The target is a peptidase A2 domain-containing protein from unclassified Candidatus Micrarchaeota.

Target sequence: MQYTPYLDNETRKRVTRPVIEVVIEHLGKPIPPTLGLVDSGSECTVFNAEFGDAIGIPVERGTKKSISGVKGAIDCYPHEVTIKFLSGKHAKEIKTKIMFSRDYKHPFVLLGRDIIFKLYEITFNDNEKKFVFKKFAP

Starting binder: MFYFFEEFLKFINKKMRRKFYKVYKKRIDAVKKYNESDDDDDDDEELLKLLQKYQAERIRLLKKFNNQ

Folding the sequences together gives this model.
Amino acid sequence: MQYTPYLDNETRKRVTRPVIEVVIEHLGKPIPPTLGLVDSGSECTVFNAEFGDAIGIPVERGTKKSISGVKGAIDCYPHEVTIKFLSGKHAKEIKTKIMFSRDYKHPFVLLGRDIIFKLYEITFNDNEKKFVFKKFAP
Amino acid sequence: MFYFFEEFLKFINKKMRRKFYKVYKKRIDAVKKYNESDDDDDDDEELLKLLQKYQAERIRLLKKFNNQ
Repeated sequence: MQYTPYLDNETRKRVTRPVIEVVIEHLGKPIPPTLGLVDSGSECTVFNAEFGDAIGIPVERGTKKSISGVKGAIDCYPHEVTIKFLSGKHAKEIKTKIMFSRDYKHPFVLLGRDIIFKLYEITFNDNEKKFVFKKFAP
Repeated sequence: MFYFFEEFLKFINKKMRRKFYKVYKKRIDAVKKYNESDDDDDDDEELLKLLQKYQAERIRLLKKFNNQ
């Protein structure tokens, strides 16, 4: 079974970055939908710690982990959240740990290989500036 | 498509819904304007600054609502 690509309903024009909407929630408190960059070069899923603050997560009480990046290491704190991707019949909702960081200020949250890449087969067509999600069979 | 935003608004009181919608629409309009222009590296930096501003405002509004 195959499902409709998420991206083609929102933007029909050139898109320079593989960006989707994502939501996290903690104890029934959701953030407003935010933009996430789909990045196969990242091992982790990383959110600005201010999101954690806003939904009642005691960010620094998590076990500190240092994650290496192009501009050096950033300090991250893992916390369990419910994270939601896509909508409709292709939507996935999973309770899992993500990273929060005071050092990560980019407006796109980082969607790394630890979660979204384990839930979907993702095909990138850089020539057409498009990408497609397929749900893995159960 | 704004499926997640409509779901989010169900958790917000009526006074705050207008404020969240205003910031959300500004984000959508900014991305639309960027996608309609020919690419320029300077345009990417301006878009990122706007998105950072709107993200900060949405976080501020959420903190205000959750602390009521």

All structures and outcomes here are computed predictions, not laboratory measurements.

## Step 1: F20M

F20M is predicted to make the binder less potent than the starting design, which remains the reference. Methionine still rests on the target's Pro32, but the binder's Arg58 loses a backbone hydrogen bond and its Leu62 leaves target Ile31. A flat aromatic ring may suit this proline better than a flexible chain.

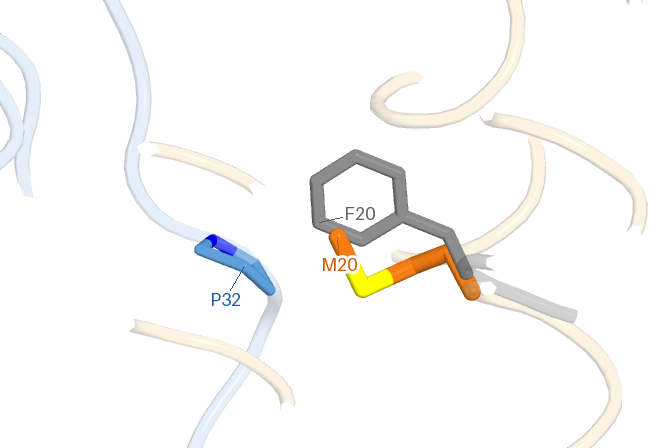
F20M beside target Pro32, with the old side chain gray, the new one orange and the target blue. Each close-up shows one of several predicted models, with close polar atoms joined by dashes; the description keeps to bonds found in a majority of the models.

## Step 2: F2H, D38W, I59R

With F2H, D38W and I59R, the modelled binder holds the target far less firmly and has no reliable placement. Only Ile59 had steady contacts, against the target's Glu50 and Phe51. Putting a charge there may spoil the packing, though the edits cannot be separated.

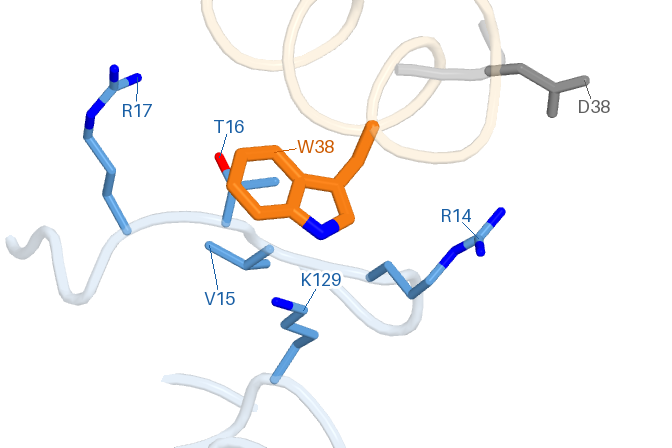
D38W, overlaid on the earlier pose, near target Arg14 to Arg17 and Lys129.

## Step 3: K63M

If K63M is applied, predicted binding stays about flat, and the reference stands. Methionine keeps the contact with the target's Ala54 but gives up the salt bridge to Glu50, suggesting that this charge pair contributes little.

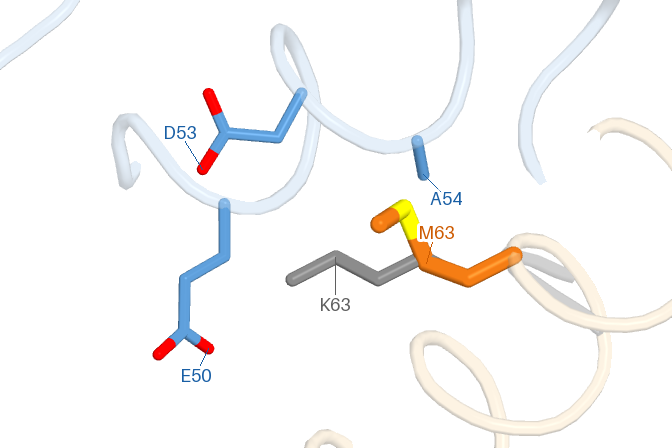
K63M with target Glu50, Asp53 and Ala54.

## Step 4: F4M, L48A, L51R

Against the reference, the F4M, L48A, L51R variant loses heavily on predicted affinity, and its position is uncertain. Phe4 lay among the target's Val23, Pro33 and Leu86, while both leucines covered Pro107 and Phe108. Disturbing both hydrophobic patches at once may be too much.

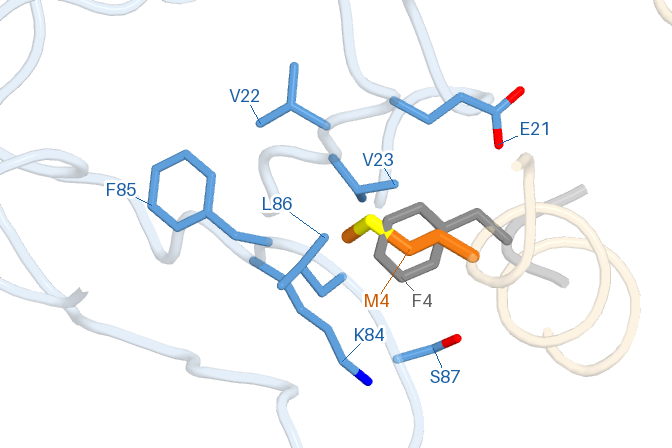
F4M with target Glu21 to Val23 and Lys84 to Ser87.

## Step 5: F8W

Following F8W, the complex shows severely impaired predicted binding, with no dependable pose. Phe8 lay along the target's Pro30, Ile31, Pro32 and Pro33. Tryptophan is aromatic too, so this proline-rich loop appears sensitive to the exact size and shape of the ring.

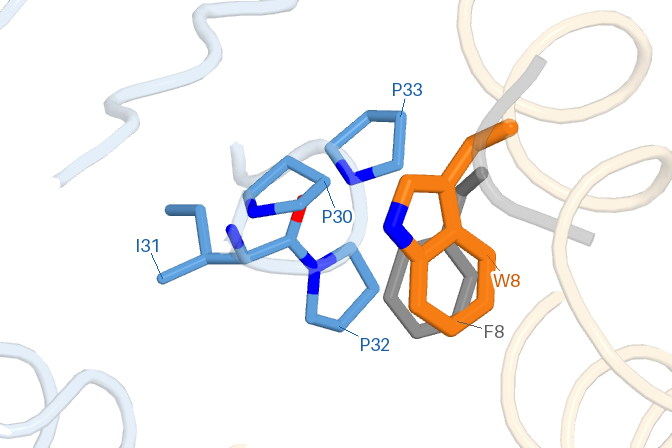
F8W beside target Pro30 to Pro33.

## Step 6: F2M, F8V, D38E, Q52R

Adding F2M, F8V, D38E and Q52R should make binding much weaker, and no convincing complex emerges. Valine probably cannot span the proline loop as Phe8 did. Gln52's contact with the target's Pro107 is also at stake, so the cause is not isolated.

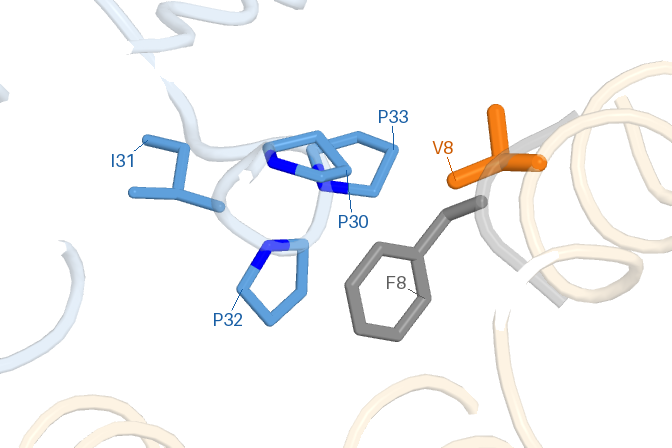
F8V, overlaid on the earlier pose, beside target Pro30 to Pro33.

## Step 7: Y3E, F8N, R27K

Y3E, F8N and R27K are predicted to leave the binder far less potent, without a trustworthy pose. Tyr3 touched the target's Ser87, and Arg27 paired with its Glu21. Small, polar asparagine seems a poor substitute for Phe8 against the prolines, but any of these edits could contribute.

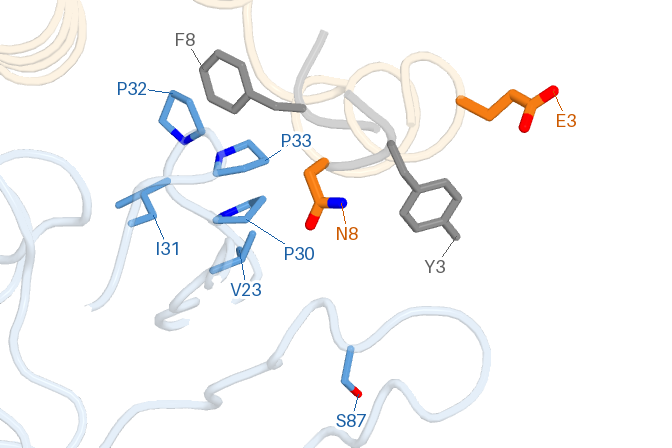
F8N and Y3E with target Val23, Pro30 to Pro33 and Ser87.

## Step 8: F11L, Q52Y, Q55Y

With F11L, Q52Y and Q55Y, the predicted hold is much looser and the docking uncertain. Phe11 covered the target's Pro30, and both glutamines touched Pro107. The tyrosines may crowd that loop, or leucine may cover Pro30 poorly.

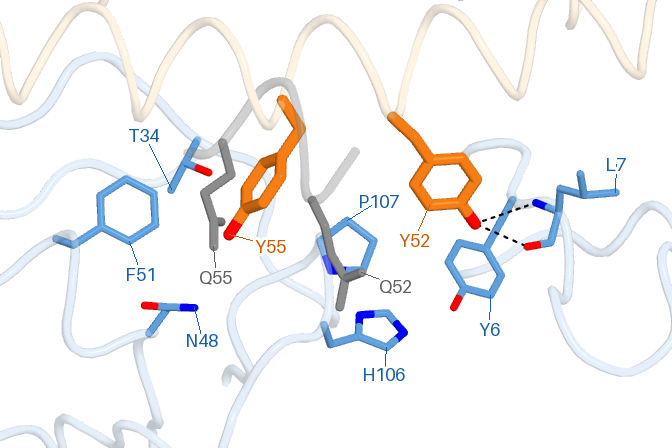
Q55Y and Q52Y near target Asn48, Phe51, His106 and Pro107.

## Step 9: R27Q

If R27Q is applied, predicted binding goes up, and this variant becomes the reference. Arginine made a salt bridge to the target's Glu21 and a hydrogen bond to the Pro33 backbone, whereas glutamine only grazes Leu35. The binder shifts, bringing its Phe2 onto target Glu21, Pro33 and Thr34. The gain may come from this reseating, since the edited residue itself loses contacts.

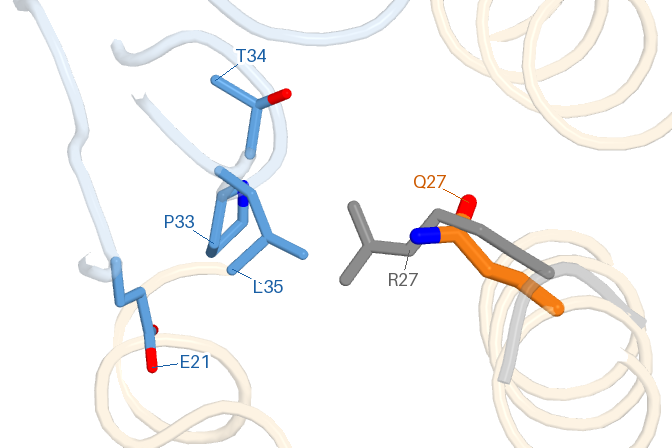
R27Q with target Glu21, Pro33, Thr34 and Leu35.

## Step 10: F4A, F20L, D41T, L62Q

Against the new reference, the F4A, F20L, D41T, L62Q variant falls far behind on predicted affinity and cannot be placed reliably. Alanine removes the ring beside the target's Val23, while Phe20 and Leu62 both lay on Pro32. Asp41 only brushed target Arg14, so lost hydrophobic packing is the likelier explanation.

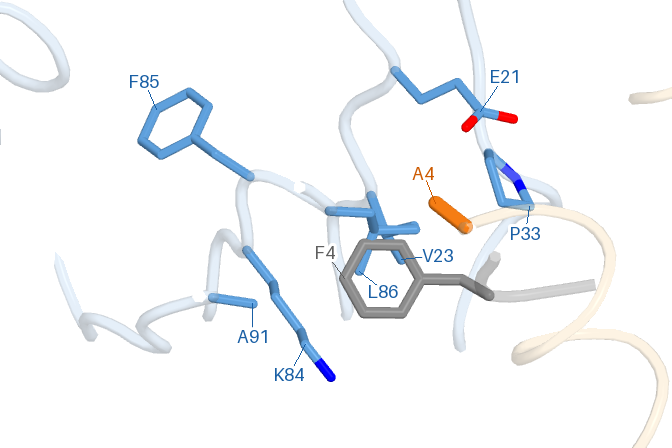
F4A with target Glu21, Val23, Pro33 and Lys84 to Leu86.

## Step 11: R58Y

Following R58Y, modelled binding is greatly impaired. Tyrosine keeps the contact with the target's Pro32 and adds a hydrogen bond to the Pro33 backbone. However, the pose moves, and the binder's Phe2 leaves Pro33 and Thr34. The rigid ring may force a poorer overall fit.

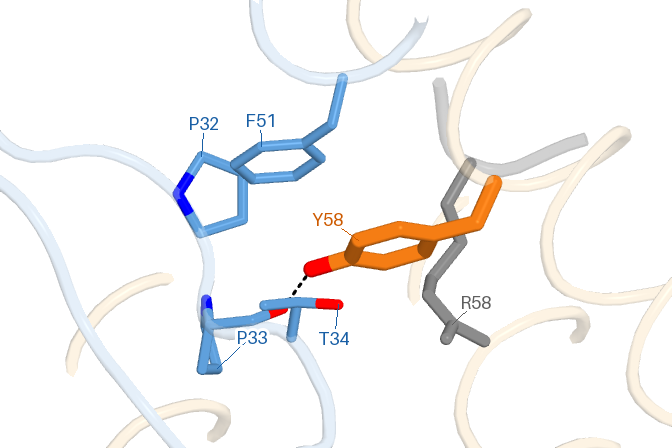
R58Y with target Pro32, Pro33, Thr34 and Phe51.

## Step 12: D40E, R58A, I59V, K63P

Adding D40E, R58A, I59V and K63P should weaken binding sharply, and the pose is unresolved. The edits shorten side chains that met the target's Pro32 and Phe51, and put a proline in the binder's third helix, which it may distort. Asp40 had no steady contact.

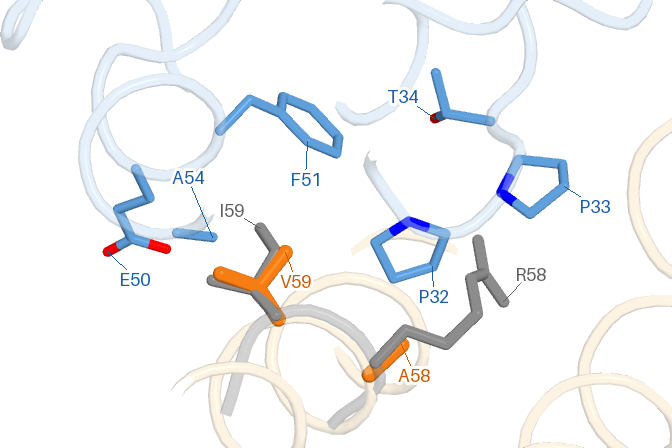
I59V and R58A with target Pro32 to Thr34, Glu50, Phe51 and Ala54.

## Step 13: E45Q

E45Q is expected to leave the binder about equally potent, and is not kept. Neither side chain steadily touches the target. A salt bridge appears between binder Asp42 and target Arg14, with no evident benefit.

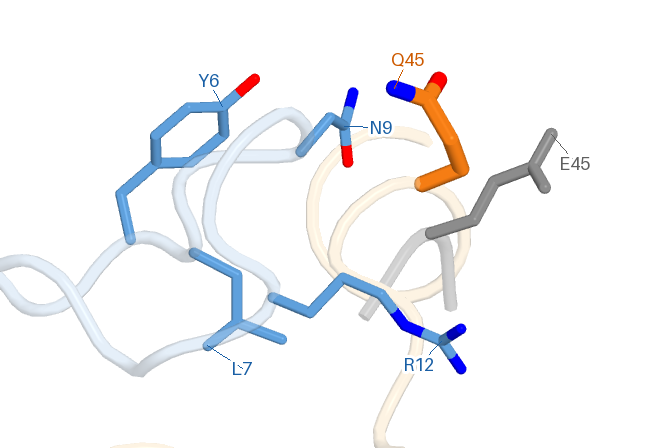
E45Q near target Tyr6, Leu7, Asn9 and Arg12.

## Step 14: L62I

With L62I, the binder is predicted to hold the target far less firmly. Leucine reached both Pro32 and Ala54 on the target, while isoleucine reaches only Pro32, and the binder's Phe2 also loses contacts. Branching closer to the backbone may prevent it from bridging the target's loop and helix.

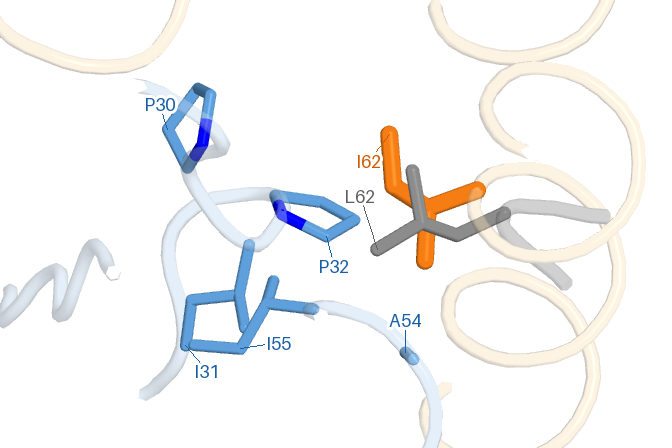
L62I with target Pro30 to Pro32, Ala54 and Ile55.

## Step 15: F2S, V31L, D44Y, Q55K

If F2S, V31L, D44Y and Q55K are applied, predicted binding rises, and all four pass into the reference. Like glutamine, Lys55 lies on the target's Phe51 and Pro107 and bonds to the Pro107 backbone, but it adds hydrogen bonds to Asn48 and the His106 backbone. Ser2 trades packing for a hydrogen bond to target Glu21, while Leu31 and Tyr44 make only glancing contact. Lysine's reach is a plausible contributor, but the pose also shifts and no edit is isolated.

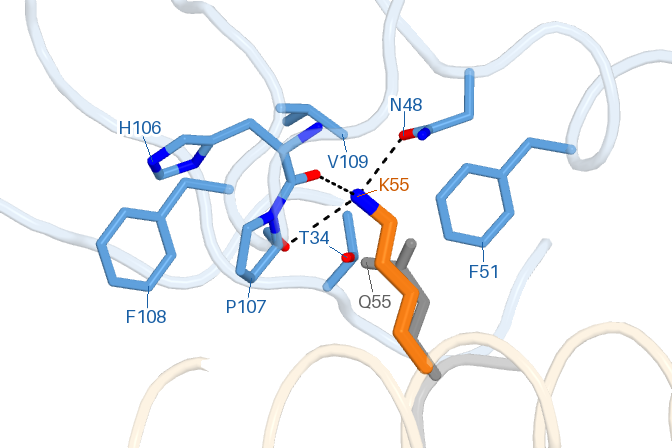
Q55K with target Asn48, Phe51 and His106 to Val109.

## Step 16: F8L, N35G, D39N, K55R

Against the reference, the F8L, N35G, D39N, K55R variant loses badly on predicted affinity, with no credible pose. Phe8 is again replaced, and arginine's broad tip may not fit where lysine bonded. Glycine, replacing a residue that touched the target's Thr11 and Arg12, could also loosen the binder's second helix.

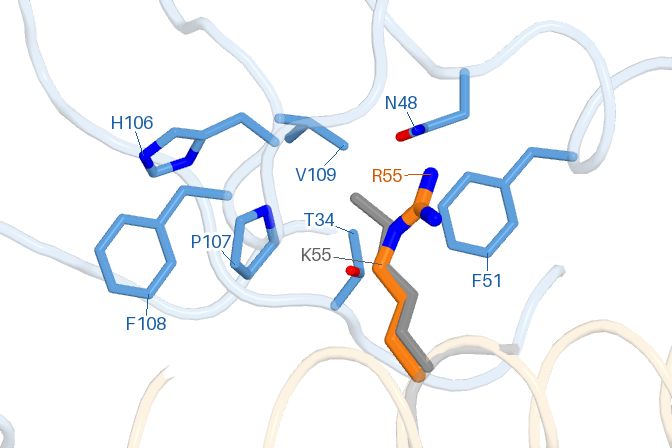
K55R, overlaid on the earlier pose, with target Asn48, Phe51, His106 and Pro107.

## Step 17: L31Q, D39Q, N66I

Following L31Q, D39Q and N66I, the complex shows much poorer predicted binding. Ile66 touches the target's Lys29 and Ile55 but cannot make asparagine's hydrogen bond to the Ala54 backbone. Both glutamines merely skim the target, and the binder's Leu48 comes off Pro107 and Phe108. Either the lost bond or the lost packing could matter.

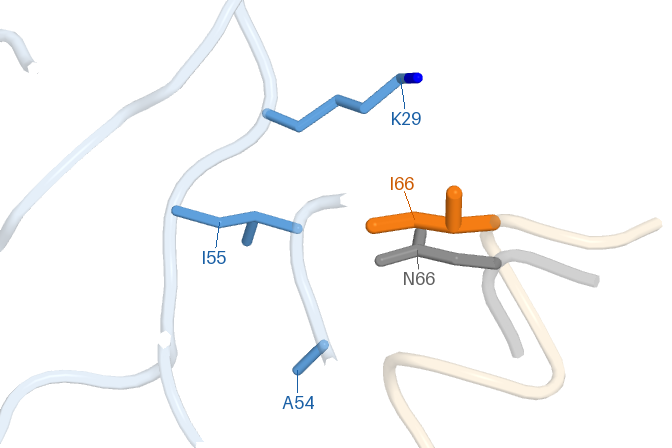
N66I with target Lys29, Ala54 and Ile55.

## Step 18: F4L, N35Q, R58L

Adding F4L, N35Q and R58L should make binding tighter, and all three are kept. Leu4 leaves the target's Lys84 and Phe85 but stays on Val23, Pro33 and Leu86. Leu58 covers Pro32 without arginine's charge, and Gln35 moves from target Thr11 and Arg12 to bond with the Arg17 backbone. The binder's Tyr24 and Gln27 gain hydrogen bonds to Glu21 and the Pro33 backbone, respectively. The leucines may allow closer seating, though the credit cannot be divided.

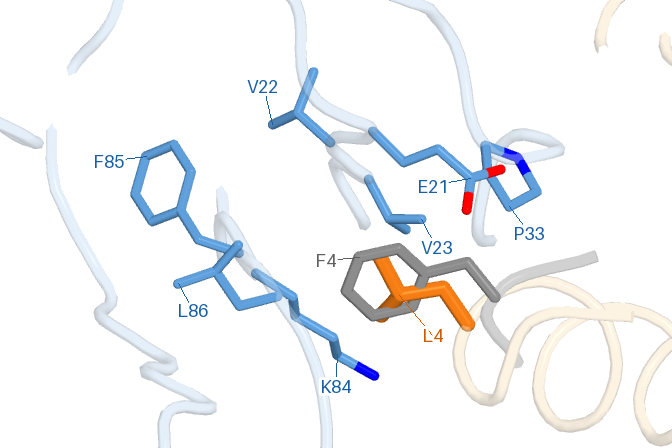
F4L with target Glu21 to Val23, Pro33 and Lys84 to Leu86.

## What the predictions favor

The best design comes from step 18 and carries F2S, F4L, R27Q, V31L, N35Q, D44Y, Q55K and R58L. Its interface is confidently modelled, and its predicted binding is far better than the start's.

Final binder: MSYLFEEFLKFINKKMRRKFYKVYKKQIDALKKYQESDDDDDDYEELLKLLQKYKAELIRLLKKFNNQ

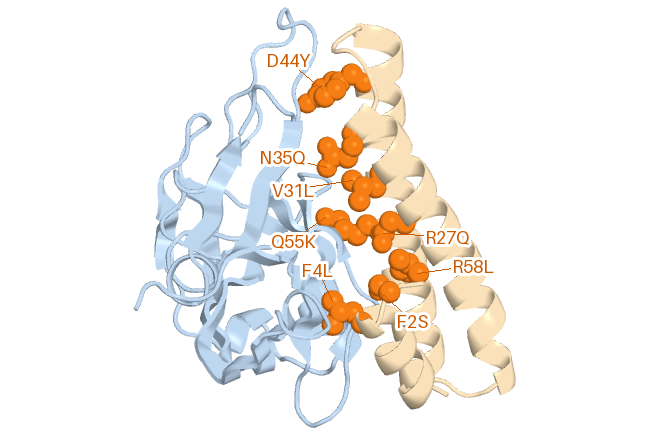
The final complex, with the target pale blue, the binder pale orange and the changed side chains as orange spheres.

The predictions favor closely fitted hydrophobic side chains around the target's Pro30 to Pro33 loop, supplied by the binder's Phe5, Phe8, Phe11, Phe20, Leu58 and Leu62. Single edits support phenylalanine at 8 and 20 and leucine at 62, and argue against tyrosine at 58. Leucine at binder position 4 is enough for the patch at target Val23 and Leu86, while the binder's Leu48, Leu51 and Ile59 cover the surface formed by Pro107, Phe108 and Phe51.

The favored polar residues on the binder make hydrogen bonds: Lys55 to the target's Asn48 and nearby backbone, Ser2 and Tyr24 to Glu21, and Gln27, Gln35 and Asn66 to backbone. Salt bridges appear dispensable, and glutamine is preferred to arginine at 27. The predictions argue against changing side-chain shape around the proline loop merely because the chemistry is similar. Stripping several hydrophobic contacts at once, or putting proline or glycine in the helices, also looks risky, although that evidence comes only from combined edits.